# Designing a minibinder against an archaeal IclR-type helix-turn-helix protein

A tryptophan in a loop is the landmark of this site on an archaeal HTH iclR-type domain-containing protein. Around it lie several arginines and a proline-glycine pair in a helix.

Target sequence: MLENIFGRTTTVKIVEAFLKKENRSRWMNLREVSRHSQTNPGTVSRNIHVLVENEILVEERPSEWSRIFKLNTDNKYVLLMIEFYEKLLETRPTHLRNP

Starting binder, 83 residues: MSEDDEGYKFSEEELRRLVSEIVEKRREELERRGIPFPEEDEQFLQMVMNDLDERGYLEDVSPGMLERIVDEQFEREMRRRRQ

Predicted starting complex, target first:
């Protein structure tokens, strides 16, 4: 969805993975983000830090080796992104609407 | 889900050797620093992935192949520790 508007970049793929309804309140580790964004985990790792720095995602470290990420719904830009994404899904007559 | 393993730089044999080497190195390092060894499969996988990422190899490794190899290694490690 967003890739068709903003381009097929890793950052866009990651953001969309978190904007999907099933993931909006979910903590995901690097492997889960990789699966939901269809992006190699090494590529995700290199690109996800920008989203954390810009407060789009929240990162926590439950242990020395564990990294988990969640959509930062306290950020007004994220709330706007959610509204935008929902409107795209409602208004775009796409043949890919089929879940 | 792609069946195209030709896009990656490590064969299964090479990756098994690399993962074994990583686990051995990280065990020694964690023991030296007093950090507990991972006790859960997800933590263990994250440990290996972090090491591969630090080496710059993580993008070059098939995620599915890595997960299978690491799961096998984790089960061996947990059985050894229970002994």
């Amino acid at each position: 969805m967003l890739e068709n508007i903003f381009g097929r970049t890793t950052t866009v793929k990651i953001v969309e993975a978190f904007l999907k309804k099933e993931n909006r309140s979910r903590w995901m580790n690097l492997r889960e983000v990789s699966r939901h964004s269809q992006t190699n985990p090494g590529t995700v790792s290199r690109n996800i830090h920008v989203l954390v720095e810009n407060e789009i995602l929240v990162e926590e470290r439950p242990s020395e080796w564990s990294r988990i990420f969640k959509l930062n719904t306290d950020n007004k830009y994220v709330l706007l992104m959610i509204e935008f994404y929902e409107k795209l899904l409602e208004t775009r007559p796409t043949h890919l609407r089929n879940p | 889900m792609s069946e195209d393993d030709e896009g990656y730089k490590f064969s299964e044999e090479e990756l098994r050797r690399l993962v074994s080497e990583i686990v051995e190195k990280r065990r020694e390092e964690l023991e030296r620093r007093g950090i507990p060894f991972p006790e859960e499969d997800e933590q263990f996988l994250q440990m290996v992935m972090n090491d591969l990422d630090e080496r710059g190899y993580l993008e070059d490794v098939s995620p599915g192949m890595l997960e299978r190899i690491v799961d096998e290694q984790f089960e061996r490690e947990m059985r050894r520790r229970r002994q």

The binder's second helix initially lies against the target's Trp65 and Arg31, and the following loop covers the target's Pro41 and Gly42. All structures and outcomes here are computed, and none has been confirmed by experiment. Each round changes the running best, at first the starting binder.

## Round 1: positions 38 and 46

The binder with proline 38 to leucine and glutamine 46 to tyrosine should bind less avidly than the running best. Binder Pro38 rests on the target's Trp65, while Gln46 grazes target residues including Arg31 and Trp65. The variant has no reliable placement. A looser loop or crowding by the ring could be responsible.

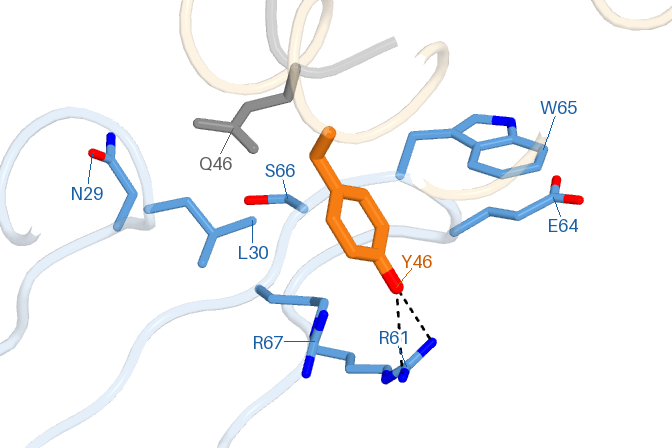
Glutamine 46 to tyrosine near the target's Leu30, Trp65 and Ser66, with the old side chain gray, the new one orange and target residues blue. Only one of the repeated predictions is pictured each time, with dashes for its possible hydrogen bonds; the text counts only contacts that most of the models share.

## Round 2: positions 49 and 58

Changing methionine 49 to tyrosine and leucine 58 to phenylalanine likely disfavors complex formation. Binder Met49 packs against the target's Leu30 and Pro41, and Leu58 against its Pro41 and Gly42. The variant's position is uncertain, perhaps because rigid rings fit this patch less well than aliphatic chains.

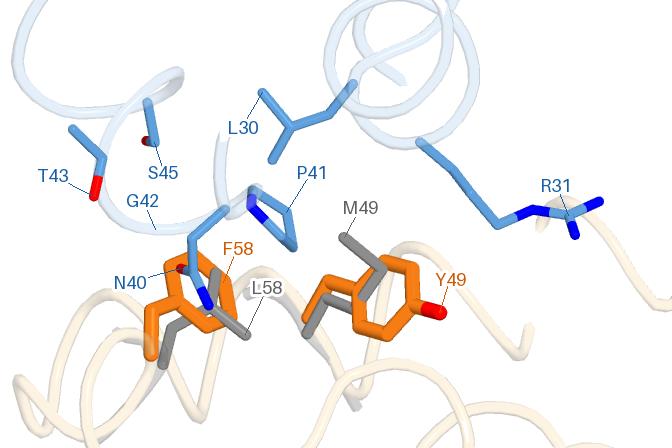
Methionine 49 to tyrosine and leucine 58 to phenylalanine, overlaid on the earlier pose beside the target's Leu30, Pro41 and Gly42.

## Round 3: positions 43 and 46

With glutamine 43 to isoleucine and glutamine 46 to tryptophan in place, the target is predicted to be engaged worse than by the running best. Both glutamines border the target's Trp65, and no dependable complex emerges without them. Added hydrophobic bulk may suit this partly polar area poorly.

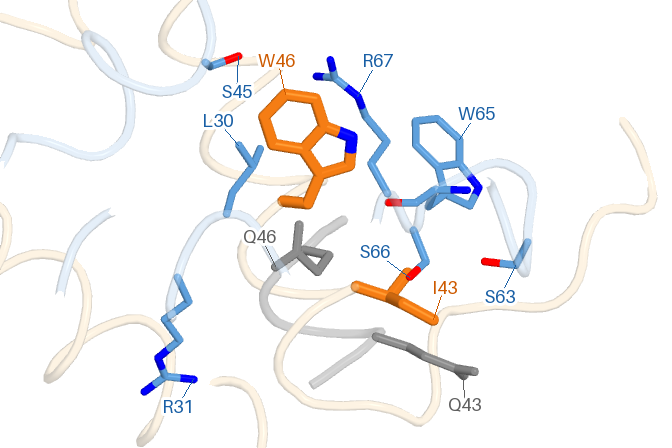
Glutamine 43 to isoleucine and glutamine 46 to tryptophan near the target's Arg31, Trp65 and Ser66.

## Round 4: positions 53 and 58

Under aspartate 53 to leucine and leucine 58 to valine, predicted binding is worse. Leucine cannot make binder Asp53's hydrogen bond to the target's Ser45, and valine has less reach toward its Pro41 and Gly42. Either could explain why the variant finds no clear position.

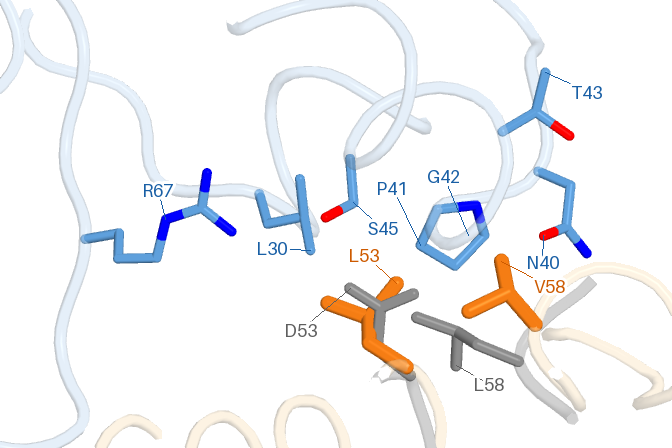
Aspartate 53 to leucine and leucine 58 to valine, superposed on the earlier pose by the target's Pro41, Gly42 and Ser45.

## Round 5: positions 46 and 49

Glutamine 46 to aspartate and methionine 49 to glutamate send predicted binding sharply up against the running best. Where the glutamine only grazed the target, Asp46 forms a salt bridge with Arg31, packs against Trp65 and Ser66, and hydrogen-bonds to Ser66. Binder Glu49 leaves the target's Leu30 and Pro41 for its own salt bridge with Arg31.

Binder Arg26 also settles against the target's Trp65. The binder gives up Pro38's packing on that tryptophan, Asn50's hydrogen bond to its backbone and Glu67's salt bridge with target Arg31. Surrounding the arginine with nearby carboxylates plausibly outweighs these losses, though the two changes share the credit. Both carry forward.

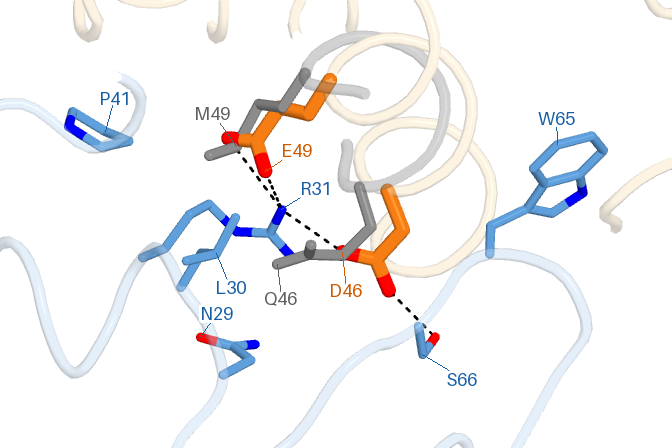
Glutamine 46 to aspartate and methionine 49 to glutamate around the target's Arg31, Trp65 and Ser66.

## Round 6: positions 46 and 49

The binder with aspartate 46 to methionine and glutamate 49 to proline should bind far less avidly than the running best. Both acids that just paired with the target's Arg31 disappear, and the complex cannot be modelled with confidence. Proline may also distort the second helix.

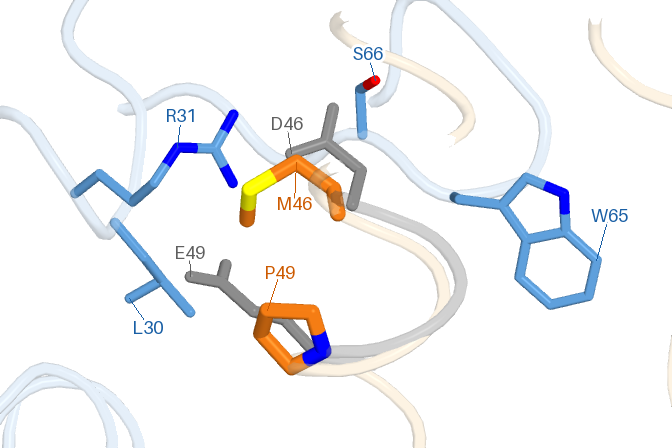
Aspartate 46 to methionine and glutamate 49 to proline, laid over the earlier pose near the target's Arg31 and Trp65.

## Round 7: positions 46 and 57

Changing aspartate 46 to glutamate and tyrosine 57 to leucine likely disfavors complex formation strongly. The variant has no settled arrangement despite keeping its charge. Glutamate may be too long to meet the target's Arg31 and Ser66 together. Binder Tyr57 has no steady target contact, but it could support the fold.

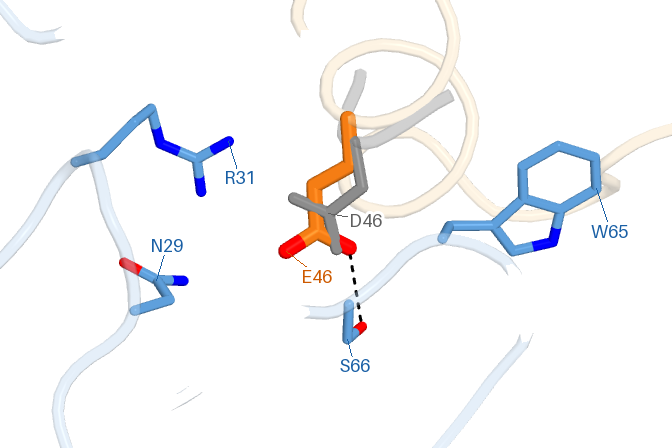
Aspartate 46 to glutamate beside the target's Arg31, Trp65 and Ser66.

## Round 8: positions 33 and 46

With arginine 33 to tyrosine and aspartate 46 to serine in place, modelled engagement is much worse than for the running best. Binder Arg33 pairs with the target's Glu64, and Asp46 with its Arg31. Neutral replacements can form neither salt bridge, which may explain the lack of a trustworthy pose.

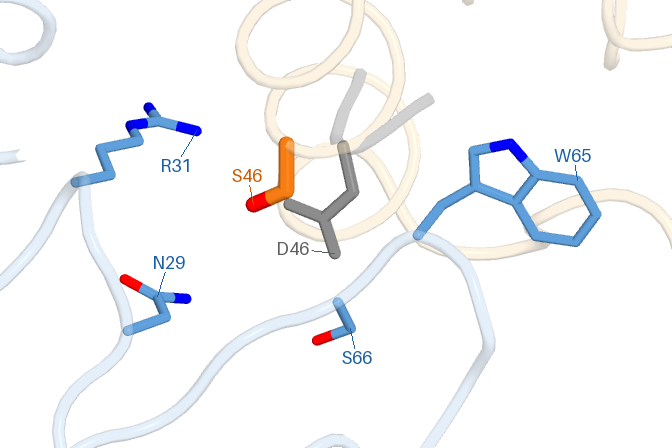
Aspartate 46 to serine by the target's Arg31 and Ser66.

## Round 9: positions 45 and 50

Under leucine 45 to threonine and asparagine 50 to aspartate, binding is expected to be worse. The new residues still touch the target's Arg31 and Trp65 respectively, and binder Pro38 replaces Arg26 on the tryptophan. The contacts explain little, though threonine offers less nonpolar surface and favors helices less than leucine.

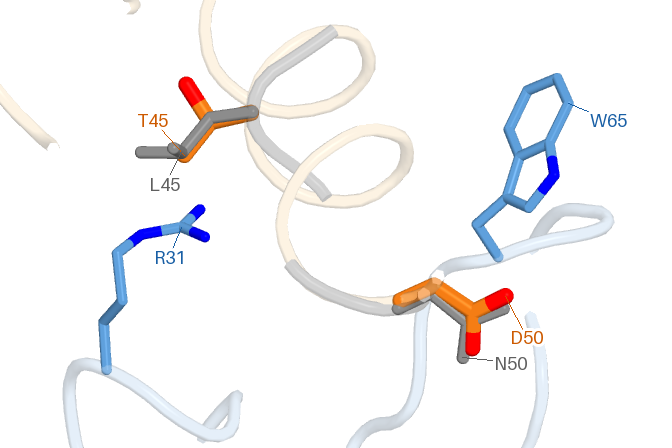
Leucine 45 to threonine and asparagine 50 to aspartate with the target's Arg31 and Trp65.

## Round 10: positions 33 and 42

Arginine 33 to lysine and glutamate 42 to lysine bring predicted binding down from the running best. Binder Lys33 fails to keep the salt bridge with the target's Glu64. Lys42 merely brushes the target's Arg31, putting a like charge where glutamate made a salt bridge. Binder Pro38 regains the target's Trp65, apparently without compensating.

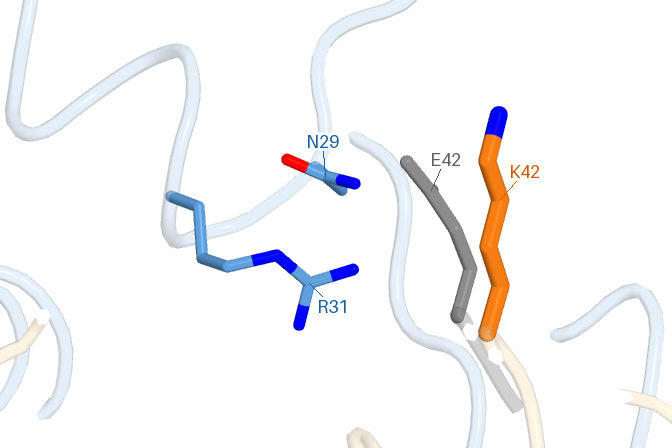
Glutamate 42 to lysine near the target's Asn29 and Arg31.

## Round 11: positions 50 and 53

The binder with asparagine 50 to tryptophan and aspartate 53 to asparagine should bind about as avidly as the running best. Binder Trp50 extends its packing from the target's Trp65 to Arg61 and Arg67. Binder Asn53 keeps the hydrogen bond to target Ser45 but loses aspartate's salt bridge with Arg67. Gain and loss may cancel, and neither change is kept.

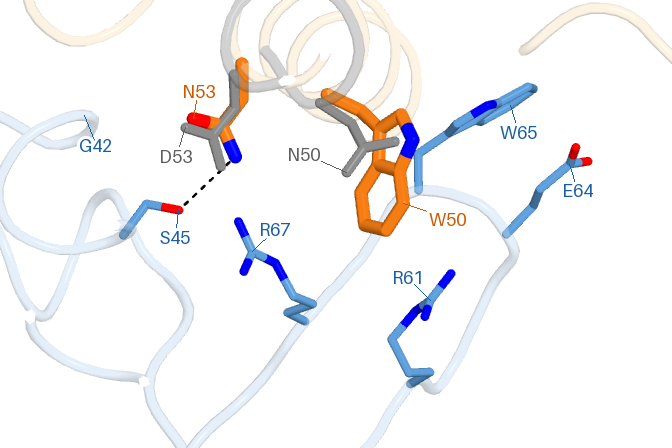
Asparagine 50 to tryptophan and aspartate 53 to asparagine among the target's Ser45, Arg61, Trp65 and Arg67.

## Round 12: positions 45 and 67

Changing leucine 45 to alanine and glutamate 67 to proline likely disfavors complex formation by a wide margin. Binder Leu45 packs against the target's Arg31, which Glu67 only skims. The variant is not placed reliably. Alanine removes most of that packing surface, and proline could disrupt the third helix.

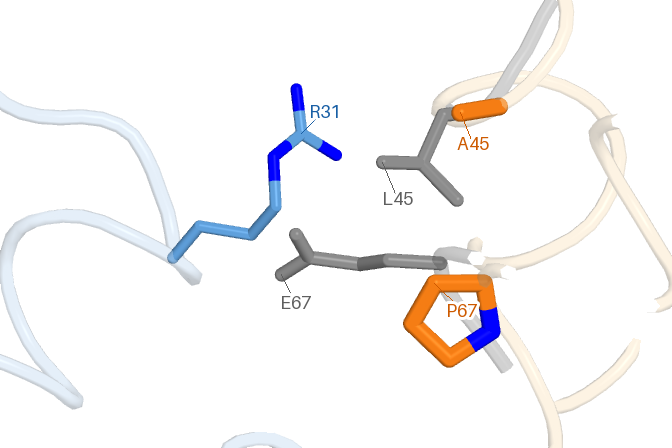
Leucine 45 to alanine and glutamate 67 to proline around the target's Arg31.

## Round 13: positions 30 and 58

With leucine 30 to methionine and leucine 58 to alanine in place, the target is expected to be engaged far worse than by the running best. The binder's Leu30 lies against the target's Trp65, and its Leu58 covers Pro41 and Gly42. No convincing pose remains, possibly because alanine is too small to cover that patch.

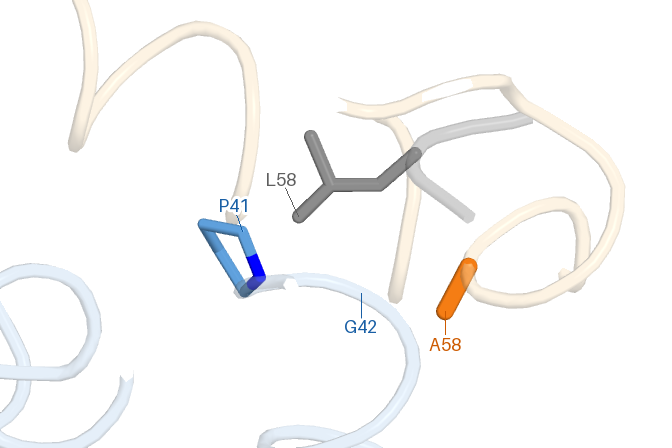
Leucine 58 to alanine over the target's Pro41 and Gly42.

## Round 14: positions 50 and 53

Under asparagine 50 to histidine and aspartate 53 to asparagine, predicted binding is essentially unaffected. Binder His50 stays on the target's Trp65, and Pro38 returns to it. Binder Asn53 again holds target Ser45 without the salt bridge to Arg67, suggesting that this bridge is dispensable. The running best stands.

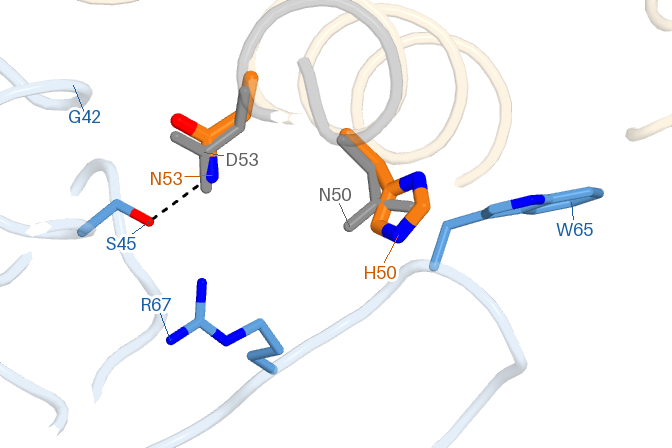
Asparagine 50 to histidine and aspartate 53 to asparagine near the target's Ser45, Trp65 and Arg67.

## Round 15: positions 46 and 50

Aspartate 46 to asparagine and asparagine 50 to valine lower predicted binding relative to the running best. Both positions still pack against the target's Trp65. However, binder Asn46 makes a hydrogen bond to target Arg31 in place of the salt bridge and lets go of Ser66. Since its shape resembles aspartate's, the charge probably matters, although valine's poor helix preference may contribute.

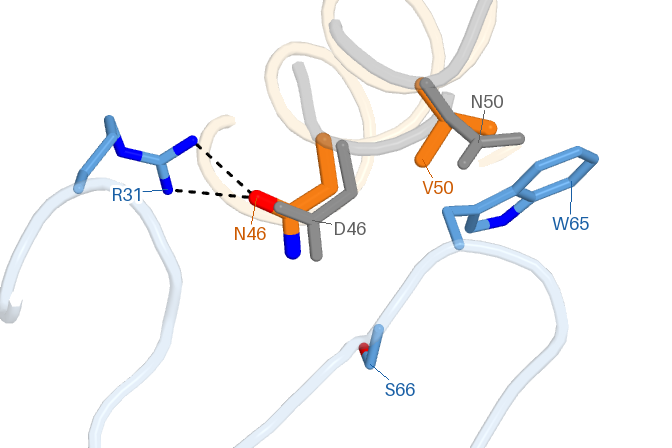
Aspartate 46 to asparagine and asparagine 50 to valine beside the target's Arg31, Trp65 and Ser66.

## Round 16: positions 50 and 59

The binder with asparagine 50 to methionine and glutamate 59 to aspartate should bind less avidly than the running best. Binder Met50 remains on the target's Trp65. Asp59 keeps the links to target Thr43 and Arg46 and adds hydrogen bonds to the backbone of Gly42 and Thr43. Meanwhile, binder Asp53 loses target Arg67, and binder Pro63 loses target Pro41. The shorter acid may gain its bonds by shifting the binder at a cost elsewhere.

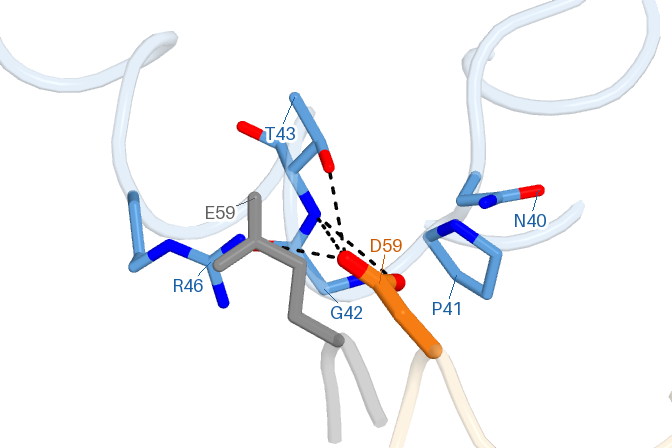
Glutamate 59 to aspartate by the target's Gly42, Thr43 and Arg46.

## Round 17: positions 26 and 50

Changing arginine 26 to lysine and asparagine 50 to tyrosine likely favors complex formation. Binder Tyr50 takes over asparagine's packing against the target's Trp65, Lys26 largely withdraws from it, and Pro38 returns. Binder Asp46 loses its hydrogen bond to target Ser66. Ring-to-ring packing could explain the gain, but tryptophan and histidine brought none when paired with Asn53, so a ring is no guarantee. Both changes are kept.

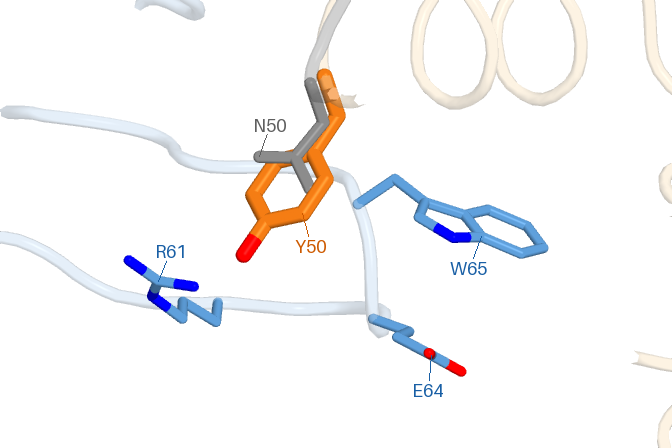
Asparagine 50 to tyrosine near the target's Arg61, Glu64 and Trp65.

## Round 18: positions 66 and 71

With leucine 66 to phenylalanine and aspartate 71 to glutamate in place, the target is predicted to be engaged better than by the running best. Neither original residue contacts the target steadily. Binder Phe66 just reaches the target's Arg31, while Glu71 stays clear. Elsewhere, binder Asp46 regains its hydrogen bond to target Ser66, Glu49 packs against target Leu30, and Glu67 against target Arg31. The effect may be indirect, through how the third helix sits. Both changes are kept.

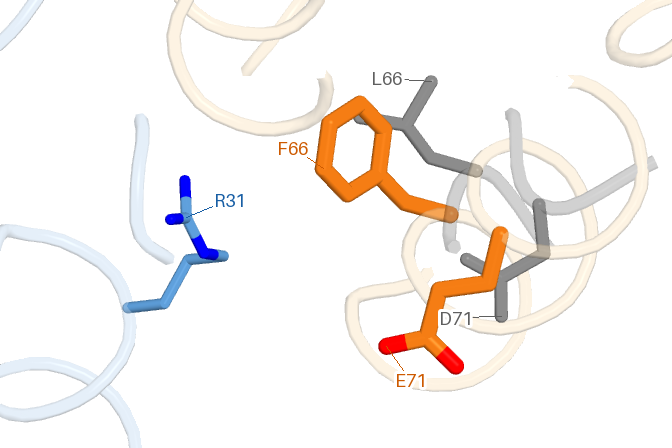
Leucine 66 to phenylalanine and aspartate 71 to glutamate, shown with the target's Arg31.

## The final design

The best design overall combines the changes of rounds 5, 17 and 18. It has a confidently modelled interface and is predicted to bind far better than the starting binder.

Final sequence: MSEDDEGYKFSEEELRRLVSEIVEKKREELERRGIPFPEEDEQFLDMVEYDLDERGYLEDVSPGMFERIVEEQFEREMRRRRQ

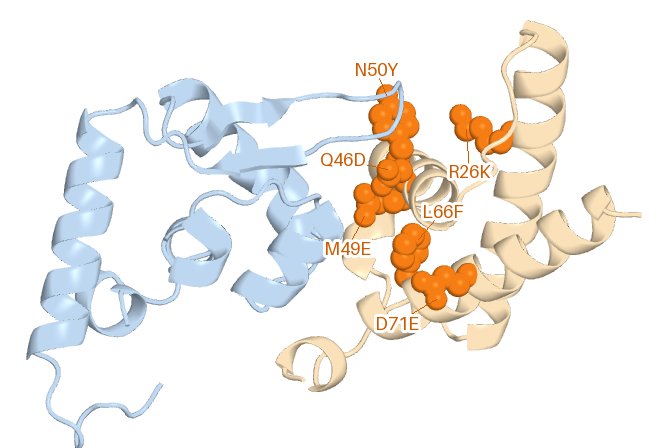
The final complex, with the target pale blue, the binder pale orange and the side chains that differ from the start as orange spheres.

## What this target wants

The predictions favor surrounding the target's Arg31 with acids at binder positions 42, 46 and 49, with Leu45 packed alongside. Aspartate looks especially well suited to position 46, where it also reaches the target's Ser66. Around the target's Trp65, they favor a largely nonpolar cradle of binder Leu30, Pro38, Met47 and Tyr50.

On the other side, binder Leu58 and Pro63 cover the target's Pro41, and position 53 needs, as modelled, a hydrogen-bond partner for its Ser45. Binder Arg33, Glu59 and Glu67 pair with the target's Glu64, Arg46 and Arg35 respectively. Binder Glu29 sits near the like-charged target Glu64, a possible liability left untested.

Because changes came in pairs, individual effects remain inferences. Even so, the predictions argue against removing or reversing the negative charges around the target's Arg31, shrinking binder Leu45, making Leu58 larger or smaller, and placing proline in the helices at the interface.